# Nanobody substitutions against a Rieske protein

The target is a Rieske (2Fe-2S) protein from Actinomycetota.

Target sequence: MTWHDAGAVSQLESEGRVVTRVAGREIGVVRGPDGELHGIRNRCPHHGGPLCFGTVRERLVGNPGRYEPSGRLVLHCPWHGWEFDLASGVCVDEPTMRAAVYAVRIEDGRVFVDA

Starting nanobody, numbered sequentially along its chain: QVQLQESGGGLVQAGGSLTLSCAVSGLTSGILLVGWFRQAPGKEREFVAAITSNGVLTYYTDSVKGRFTISRDNAKNTVFLQMNSLKPEDTAVYYCAALTVTRDESGYYPVKLDYWGQGTQVTVSS

Computed backbone of the complex, before any changes:
């Protein structure tokens, strides 16, 4: 495992993500609404879609007409809309599917992932 | 705010090649990806290929890998789809689309696929 430069913090702040190729893998750093950073593989395990170009949302819980915020953030794959827990990378509706997650840090205006 | 204009469609024999172009204009900040989708008669629109705004990463649906190449010319804000070894099943209307992002008031970064060209017909005869 080695820390790799994944991009500029300014891009992360403006676009909510930076996506790069690290050691033969595409990895994204995704910014949550509170500013927390999440390193996650940019390959949806469903059909290989570019997961980190999806939307982060708070998953609602409950029944139709009575949905409530869960505090749980998910990332929606842009190809088929599958949801992945942003912290764990586990697919919500198919827990045997997961995207790898990575440690993230910031140094000198740059974002790094431990891959 | 983003405007997309396709060109380059037409009729071609199986095994032939075509290059599609997508001219991107208007307010281009916030574009994450520009891509191609296609819709054959009686079928749902499907993803074909996409390229990041900086041109570094590309994505393809499995059925076109090795035959299609997406590229861009940043100086002209133009995205290209080179289609080689065309098959009758590639027959479709091809649409250029832009995936965009804007930070909202709650600190989220919603991603939207709201900008589309009008489409260009590709017909591959056997």
């Amino acid at each position: 495992m080695t820390w790799h430069d994944a991009g500029a913090v300014s891009q992360l702040e403006s676009e909510g993500r930076v996506v790069t190729r690290v050691a033969g893998r595409e990895i994204g750093v995704v910014r949550g609404p509170d500013g927390e950073l999440h390193g996650i593989r940019n390959r949806c395990p469903h059909h290989g879609g570019p997961l980190c170009f999806g939307t982060v949302r708070e998953r609602l819980v409950g029944n139709p007409g009575r949905y409530e915020p869960s505090g749980r953030l998910v990332l929606h794959c842009p190809w088929h809309g599958w949801e992945f827990d942003l912290a764990s990378g586990v697919c919500v509706d198919e827990p045997t599917m997961r995207a790898a997650v990575y440690a993230v840090r910031i140094e000198d205006g740059r974002v790094f992932v431990d891959a | 705010q983003v405007q997309l204009q396709e060109s380059g469609g037409g009729l071609v024999q199986a095994g032939g090649s075509l290059t599609l172009s997508c001219a991107v204009s208007g307010l281009t900040s916030g574009i994450l990806l520009v891509g191609w989708f296609r819709q054959a008669p009686g079928k749902e629109r499907e993803f074909v290929a996409a390229i990041t705004s900086n041109g570094v990463l590309t994505y393809y649906t499995d059925s076109v890998k090795g035959r299609f190449t997406i590229s861009r010319d940043n100086a002209k804000n133009t995205v290209f789809l080179q289609m080689n070894s065309l098959k009758p099943e590639d027959t479709a209307v091809y649409y250029c689309a832009a995936l965009t992002v804007t930070r909202d008031e709650s600190g989220y970064y919603p991603v939207k696929l709201d900008y589309w060209g009008q489409g260009t017909q590709v017909t591959v005869s056997s």

All structures and binding outcomes here are computational predictions, and none is measured.

## CDR3 and its neighbors

What happens if the starting nanobody, our working design, takes L99V/G107R/Y108R? In CDR3, Leu99 grazes target Phe53, Gly107 brushes target Gly32 and Pro33, and Tyr108 rests against target Pro33, Val56, Arg57 and Leu73.

The calculation strongly disfavors this design. Val99 reaches target Trp79, and Arg107 forms a salt bridge with target Glu13 but sits near the like charge of target Arg31. Arg108 makes only faint contact. Losing the ring's broad packing may outweigh the new bridge, though the three effects cannot be separated.

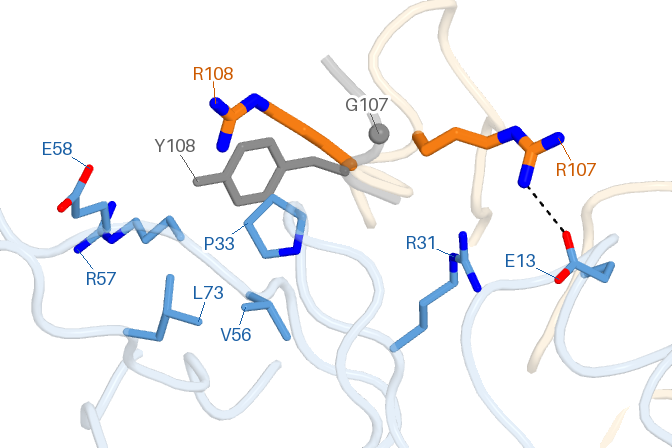
Y108R and G107R near target Glu13, Arg31, Pro33 and Val56, with old side chains gray, new ones orange and target residues blue. Each close-up shows one of several predicted models, with close polar atoms joined by dashes; the text goes by what most predictions agree on, which may be fewer bonds.

How does L33R/R103L/Y109D fare? Leu33 in CDR1 touches target Phe53, while Arg103 in CDR3 lies near target Arg31. Tyr109 covers target Glu13 through Gly16 and hydrogen-bonds to Arg31 and the Glu13 backbone, while its own backbone bonds to target Arg17.

The combination is predicted to be very damaging. No reliable bound arrangement emerges, so there are no new contacts to read. Putting charges in place of two packing residues is a plausible cause.

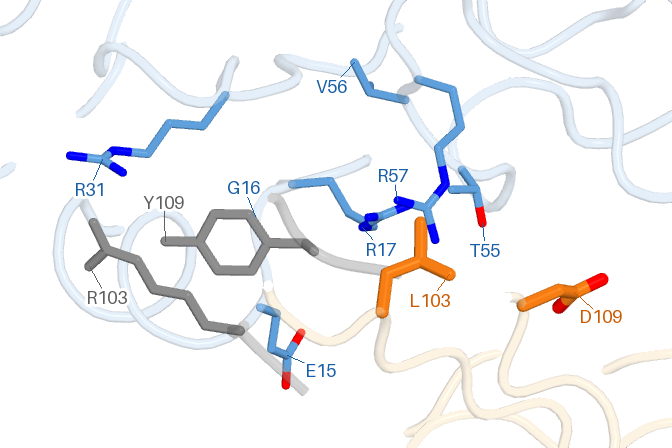
Y109D and R103L laid onto the earlier design's pose, near target Glu15, Gly16, Arg17 and Arg31.

Would G107Q alone make a difference? Gly107 has no side chain and only skims target Gly32 and Pro33.

This substitution is expected to hurt. Gln107 gains a hydrogen bond to target Arg31, but binder Tyr109 loses its bond to that same residue. The two may compete for one partner, or the loop may need glycine's flexibility. Either reading also fits the earlier Arg107 design.

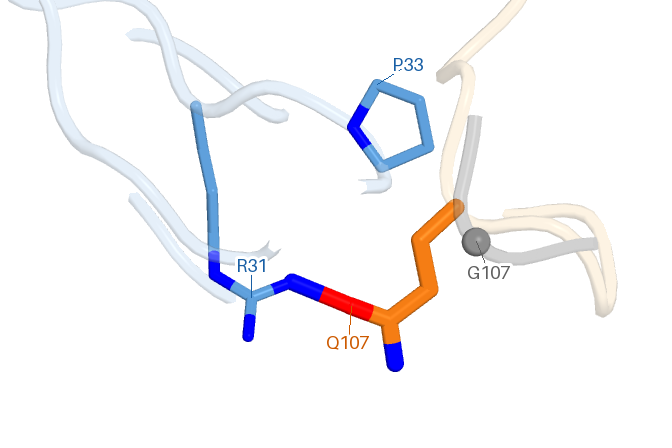
G107Q beside target Arg31 and Pro33.

And S106N, one position earlier? Ser106 has just a glancing contact with target Pro33.

The calculation is essentially indifferent, and the working design keeps serine. Asn106 makes the same faint contact, as one might expect when one small polar residue replaces another at the rim of an interface.

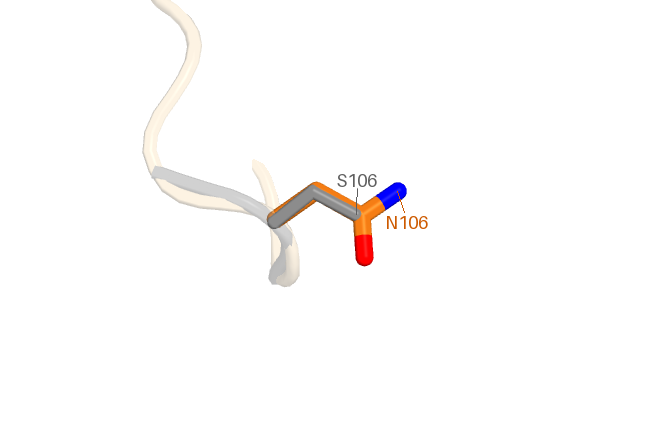
S106N, with no target residue close enough to be drawn.

## CDR2 beside target Glu26

What does L57K do? Leu57 in CDR2 lies against target Val19 and the acidic Glu26.

Lysine is disfavored by the calculation. It forms a salt bridge with target Glu26, but leaves Val19 and approaches the positive Arg21. Some packing appears around target Pro78 and Trp79, while binder Tyr109 loses its hydrogen bond to target Arg31. The charge pair probably fails to repay the repulsion and the lost hydrophobic contact.

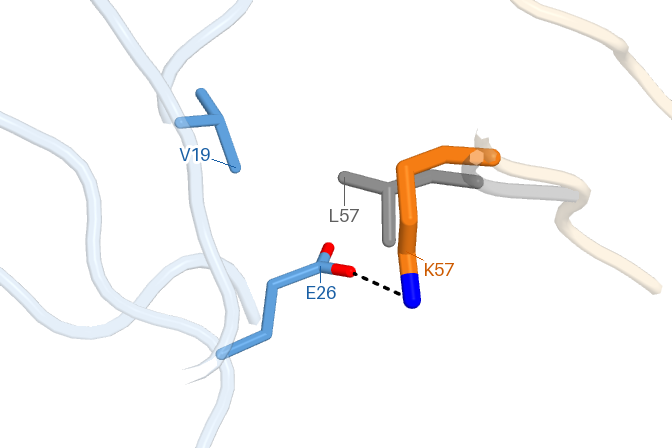
L57K beside target Val19 and Glu26.

## The CDR3 stretch from 108 to 111

How about Y108G/Y109K/V111I? Tyr108 covers the target patch around Pro33 and Leu73, and Tyr109 sits between target Arg31 and the Glu13–Gly16 segment. Val111 touches target Gly54, and its backbone hydrogen-bonds to target Thr55.

Together these substitutions are expected to hurt badly, and the model cannot place the nanobody with confidence. Removing two large rings at once is the likeliest explanation. The effect of Ile111 itself remains unknown.

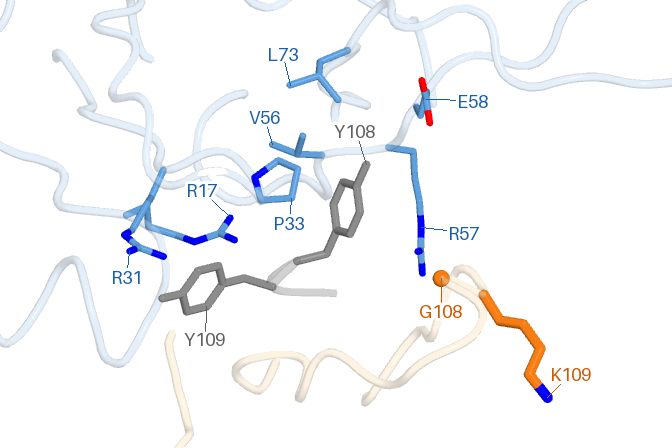
Y109K and Y108G laid onto the earlier design's pose, near target Arg17, Arg31, Pro33 and Val56.

What if Y109R is the only change? Tyr109 both leans on target Arg31 and hydrogen-bonds to it, and also contacts the acidic Glu13 and Glu15.

Arginine is predicted to be severely damaging. Arg109 keeps the bond to the target's Glu13 backbone and adds one to the Ser14 backbone, but gives up Arg31 and forms no salt bridge. Binder Leu32 and Thr52 also lose packing. Aspartate, lysine and arginine have now all appeared here in disfavored designs. Only arginine is tested alone, but the pattern suggests a site suited to a neutral ring with a hydroxyl.

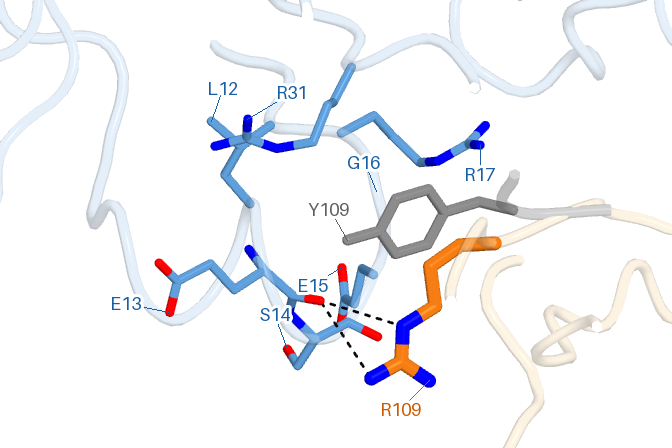
Y109R among target Glu13, Ser14, Glu15, Gly16, Arg17 and Arg31.

## Contacts across the three loops

Where does L33M/L57F/P110S lead? Leu33 contacts target Phe53, Leu57 contacts target Val19 and Glu26, and Pro110 in CDR3 only brushes target Thr55.

This design is favored by the calculation and becomes the working design, with all three substitutions carried forward. Met33 reaches target Pro50 as well as Phe53. Phe57 keeps leucine's partners and extends over target Thr20 and Arg21, while Ser110 remains peripheral. Binder Val111 gains contact with target Phe53, although Tyr59, Tyr108 and Tyr109 each shed a little packing. Wider coverage by uncharged side chains may explain the gain, but no single substitution can claim it.

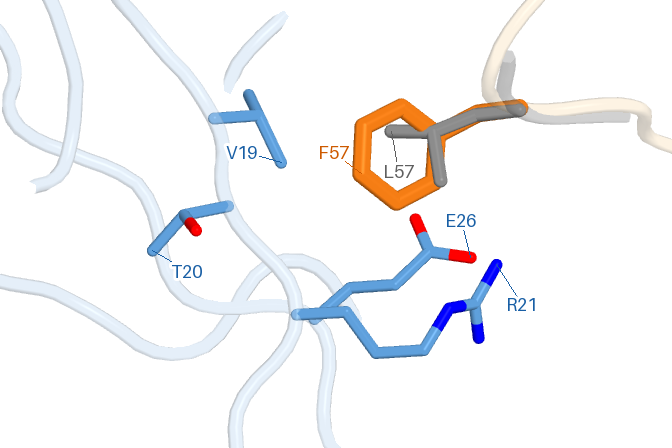
L57F against target Val19, Thr20, Arg21 and Glu26.

Does S106N behave differently in this new setting? Ser106 still sits at the fringe of target Pro33.

Again it is predicted to be tolerated, with no real gain, so serine stays. Asn106 merely grazes the same proline, and the target seems unable to distinguish the two residues.

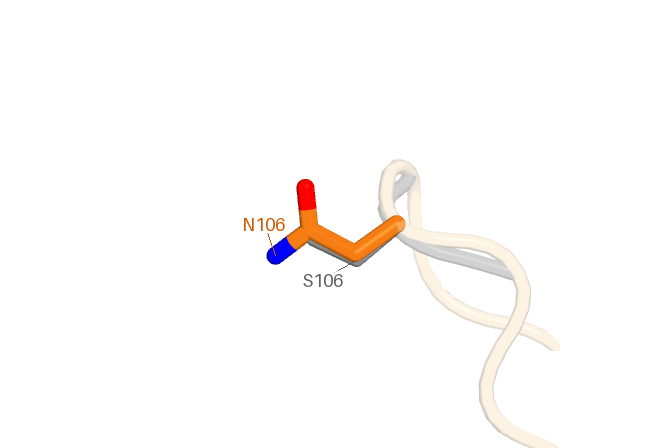
S106N in the updated design, with no target residue near enough to be shown.

What follows from L32N/V56S/F57Y? Leu32 in CDR1 nestles against target Glu15, Arg17 and Phe53. In CDR2, Val56 lightly touches target Arg21, and Phe57 spans target Val19 through Arg21 plus Glu26.

These substitutions are strongly disfavored, and the calculation finds no dependable binding geometry. Each makes a nonpolar position more polar, which could weaken packing in both loops. This does not establish that tyrosine alone would be harmful at 57.

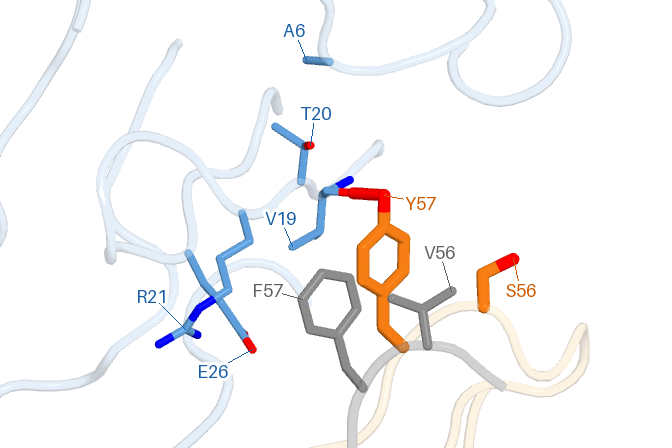
F57Y and V56S near target Val19, Thr20, Arg21 and Glu26.

## Around target Phe53

What comes of V111Y? Val111 now sits against target Phe53 and Gly54, with its backbone bonded to target Thr55.

Tyrosine is expected to hurt a great deal. It looks productive locally, keeping those contacts and adding hydrogen bonds to target Arg17 and the Glu15 backbone. However, binder Leu32 loses target Arg17, and binder Tyr108 loses target Arg57 and Leu73. The larger ring probably makes room for itself at its neighbors' expense.

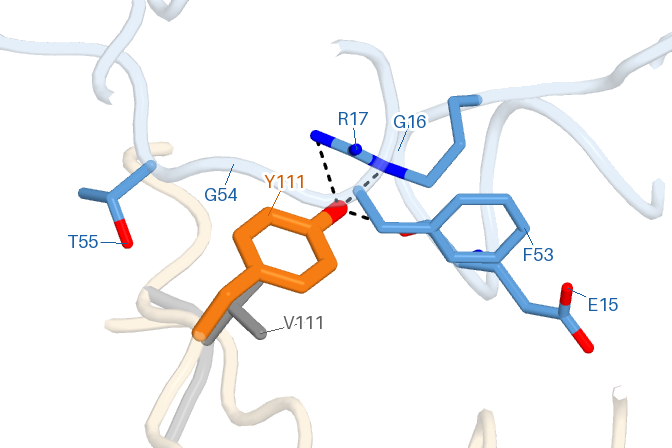
V111Y among target Glu15, Arg17, Phe53, Gly54 and Thr55.

How does the calculation treat L32D? Leu32 touches the ring of target Phe53 and two oppositely charged target residues, Glu15 and Arg17.

Aspartate is predicted to be highly damaging, and no trustworthy complex results. It could in principle pair with target Arg17, but it would also face Glu15 and offer Phe53 little nonpolar surface. The earlier Asn32 design may have suffered the same loss of packing.

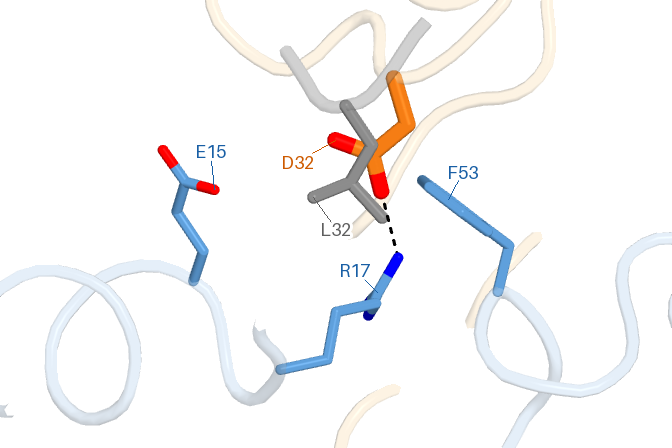
L32D near target Glu15, Arg17 and Phe53.

Then what about L32W? Here a large aromatic group replaces the leucine lodged among target Glu15, Arg17 and Phe53.

This too is heavily disfavored by the calculation, with the nanobody's placement left uncertain. Hydrophobic character alone is apparently insufficient. Taken together, the position 32 designs suggest a need for both leucine's nonpolar surface and its moderate size.

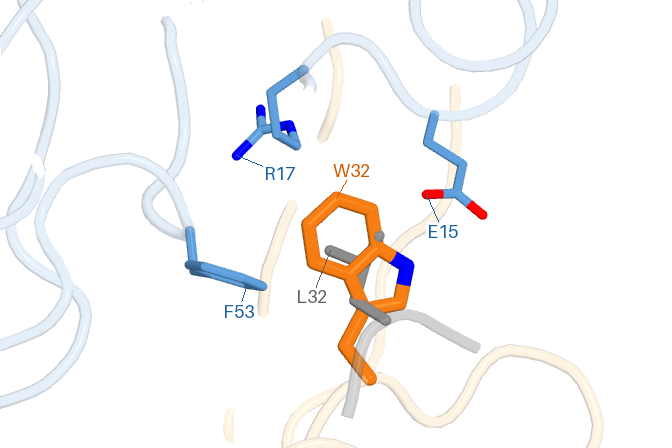
L32W near target Glu15, Arg17 and Phe53.

How does V111T compare? It exchanges a methyl for a hydroxyl on the valine that contacts target Phe53 and Gly54 and bonds through its backbone to Thr55.

Threonine is predicted to be advantageous and enters the working design. It preserves those contacts and adds a hydrogen bond to the target's Phe53 backbone. Binder Tyr108 gains packing against target Val56 and Glu58, and binder Tyr109 forms a backbone-to-backbone bond with target Val56. Unlike tyrosine, threonine is close to valine in shape, which probably lets it add a bond without crowding the loop.

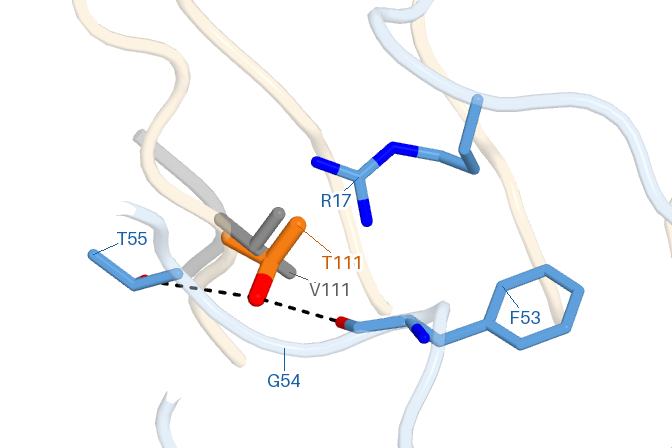
V111T beside target Arg17, Phe53, Gly54 and Thr55.

## The margins of the interface

Does S29Y matter? Ser29 lies in CDR1 and has no persistent contact with the target.

The substitution is predicted to be tolerated but makes little difference, and it is not kept. Tyr29 finds no stable partner either, so its extra surface probably goes unused.

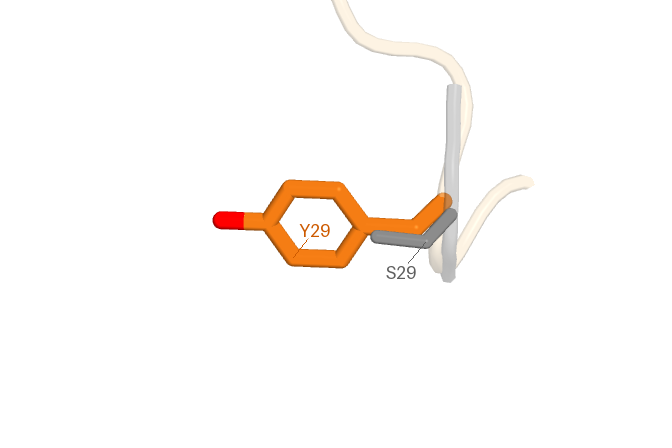
S29Y, with no target residue within drawing distance.

What about L113Y? Leu113, toward the end of CDR3, likewise makes no lasting contact with the target.

This one is expected to help, and Tyr113 joins the working design. It also stays clear of the target, so the contacts do not explain the gain. An effect on the loop's shape is possible but speculative.

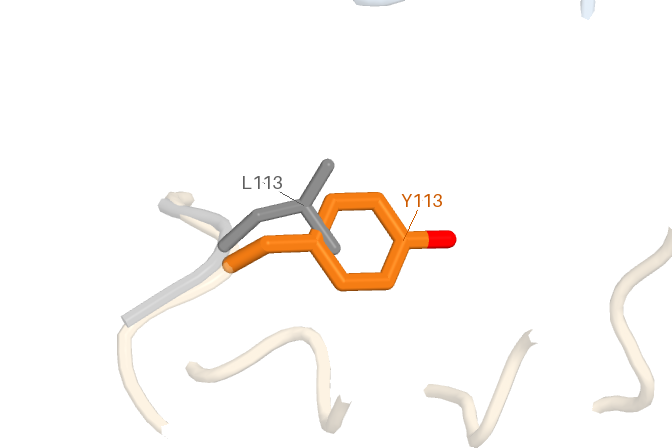
L113Y, with no target residue close enough to appear.

## Target Glu26, Arg31 and Pro33

What is the effect of Y59F/R103L/Y108G? Tyr59 in CDR2 hydrogen-bonds to target Glu26 and Asn42 and leans on Glu26 and Pro50. Arg103 remains near target Arg31, and Tyr108 covers target Pro33, Val56, Arg57, Glu58 and Leu73.

The calculation disfavors the combination, and the working design stands. Phe59, lacking a hydroxyl, retains only target Pro50. Leu103 removes the like-charge pairing but finds no regular partner, and Gly108 leaves its patch almost bare. Binder Tyr109 and Thr111 gain bonds to the target backbone, yet the losses at 59 and 108 plausibly outweigh them.

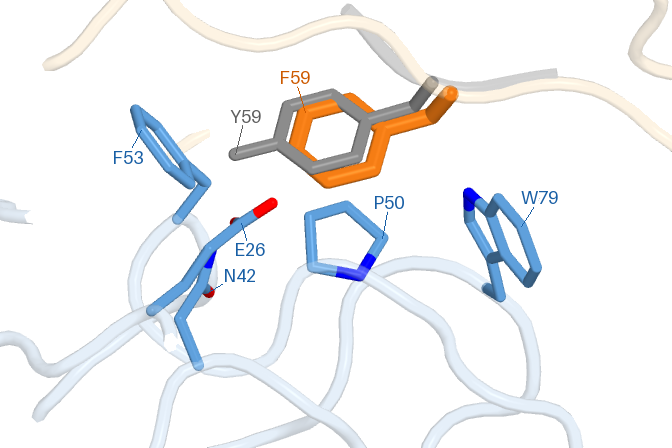
Y59F near target Glu26, Asn42, Pro50 and Phe53.

## What the predictions favor

The best design carries L33M/L57F/P110S/V111T/L113Y. It is strongly favored over the start by the calculation, and its interface is modelled with confidence.

Final sequence: QVQLQESGGGLVQAGGSLTLSCAVSGLTSGILMVGWFRQAPGKEREFVAAITSNGVFTYYTDSVKGRFTISRDNAKNTVFLQMNSLKPEDTAVYYCAALTVTRDESGYYSTKYDYWGQGTQVTVSS

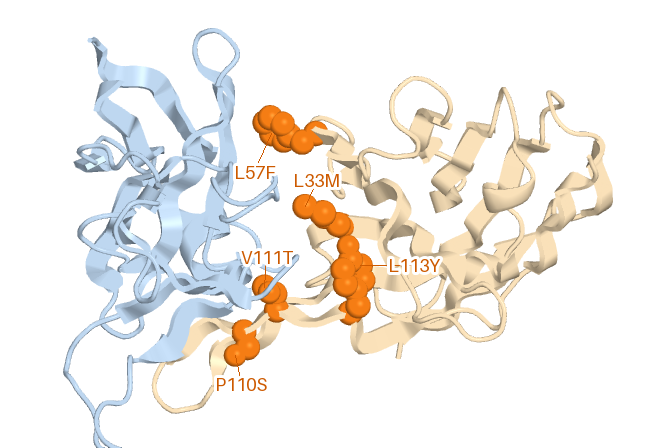
The whole final complex, with the target pale blue, the binder pale orange and side chains that differ from the start as orange spheres.

The predictions favor compact or flexible nonpolar side chains around target Phe53, with binder Leu32 and Met33 in that role. At binder position 111 they favor a small residue whose hydroxyl can reach the target backbone.

Aromatic residues carry much of the remaining modelled interface. Binder Tyr109 engages target Arg31 and the segment around Glu15, Tyr108 covers the Pro33–Leu73 patch, and Tyr59 bonds to Glu26 and Asn42. Binder Phe57 spreads over target Val19 through Arg21, and the untested framework residue Phe47 meets target Trp79. Support for Met33, Phe57, Tyr59 and Tyr108 rests on contacts and combined substitutions, so it is less certain than that for Leu32, Tyr109 and Thr111.

The predictions also favor keeping Gly107 and, for unclear reasons, having tyrosine at 113, while positions 29 and 106 accept the changes tried. They argue against charges at 32, 57 and 109, against bulky rings at 32 and 111, and against any new hydrogen bond or salt bridge that costs a neighbor its established contacts.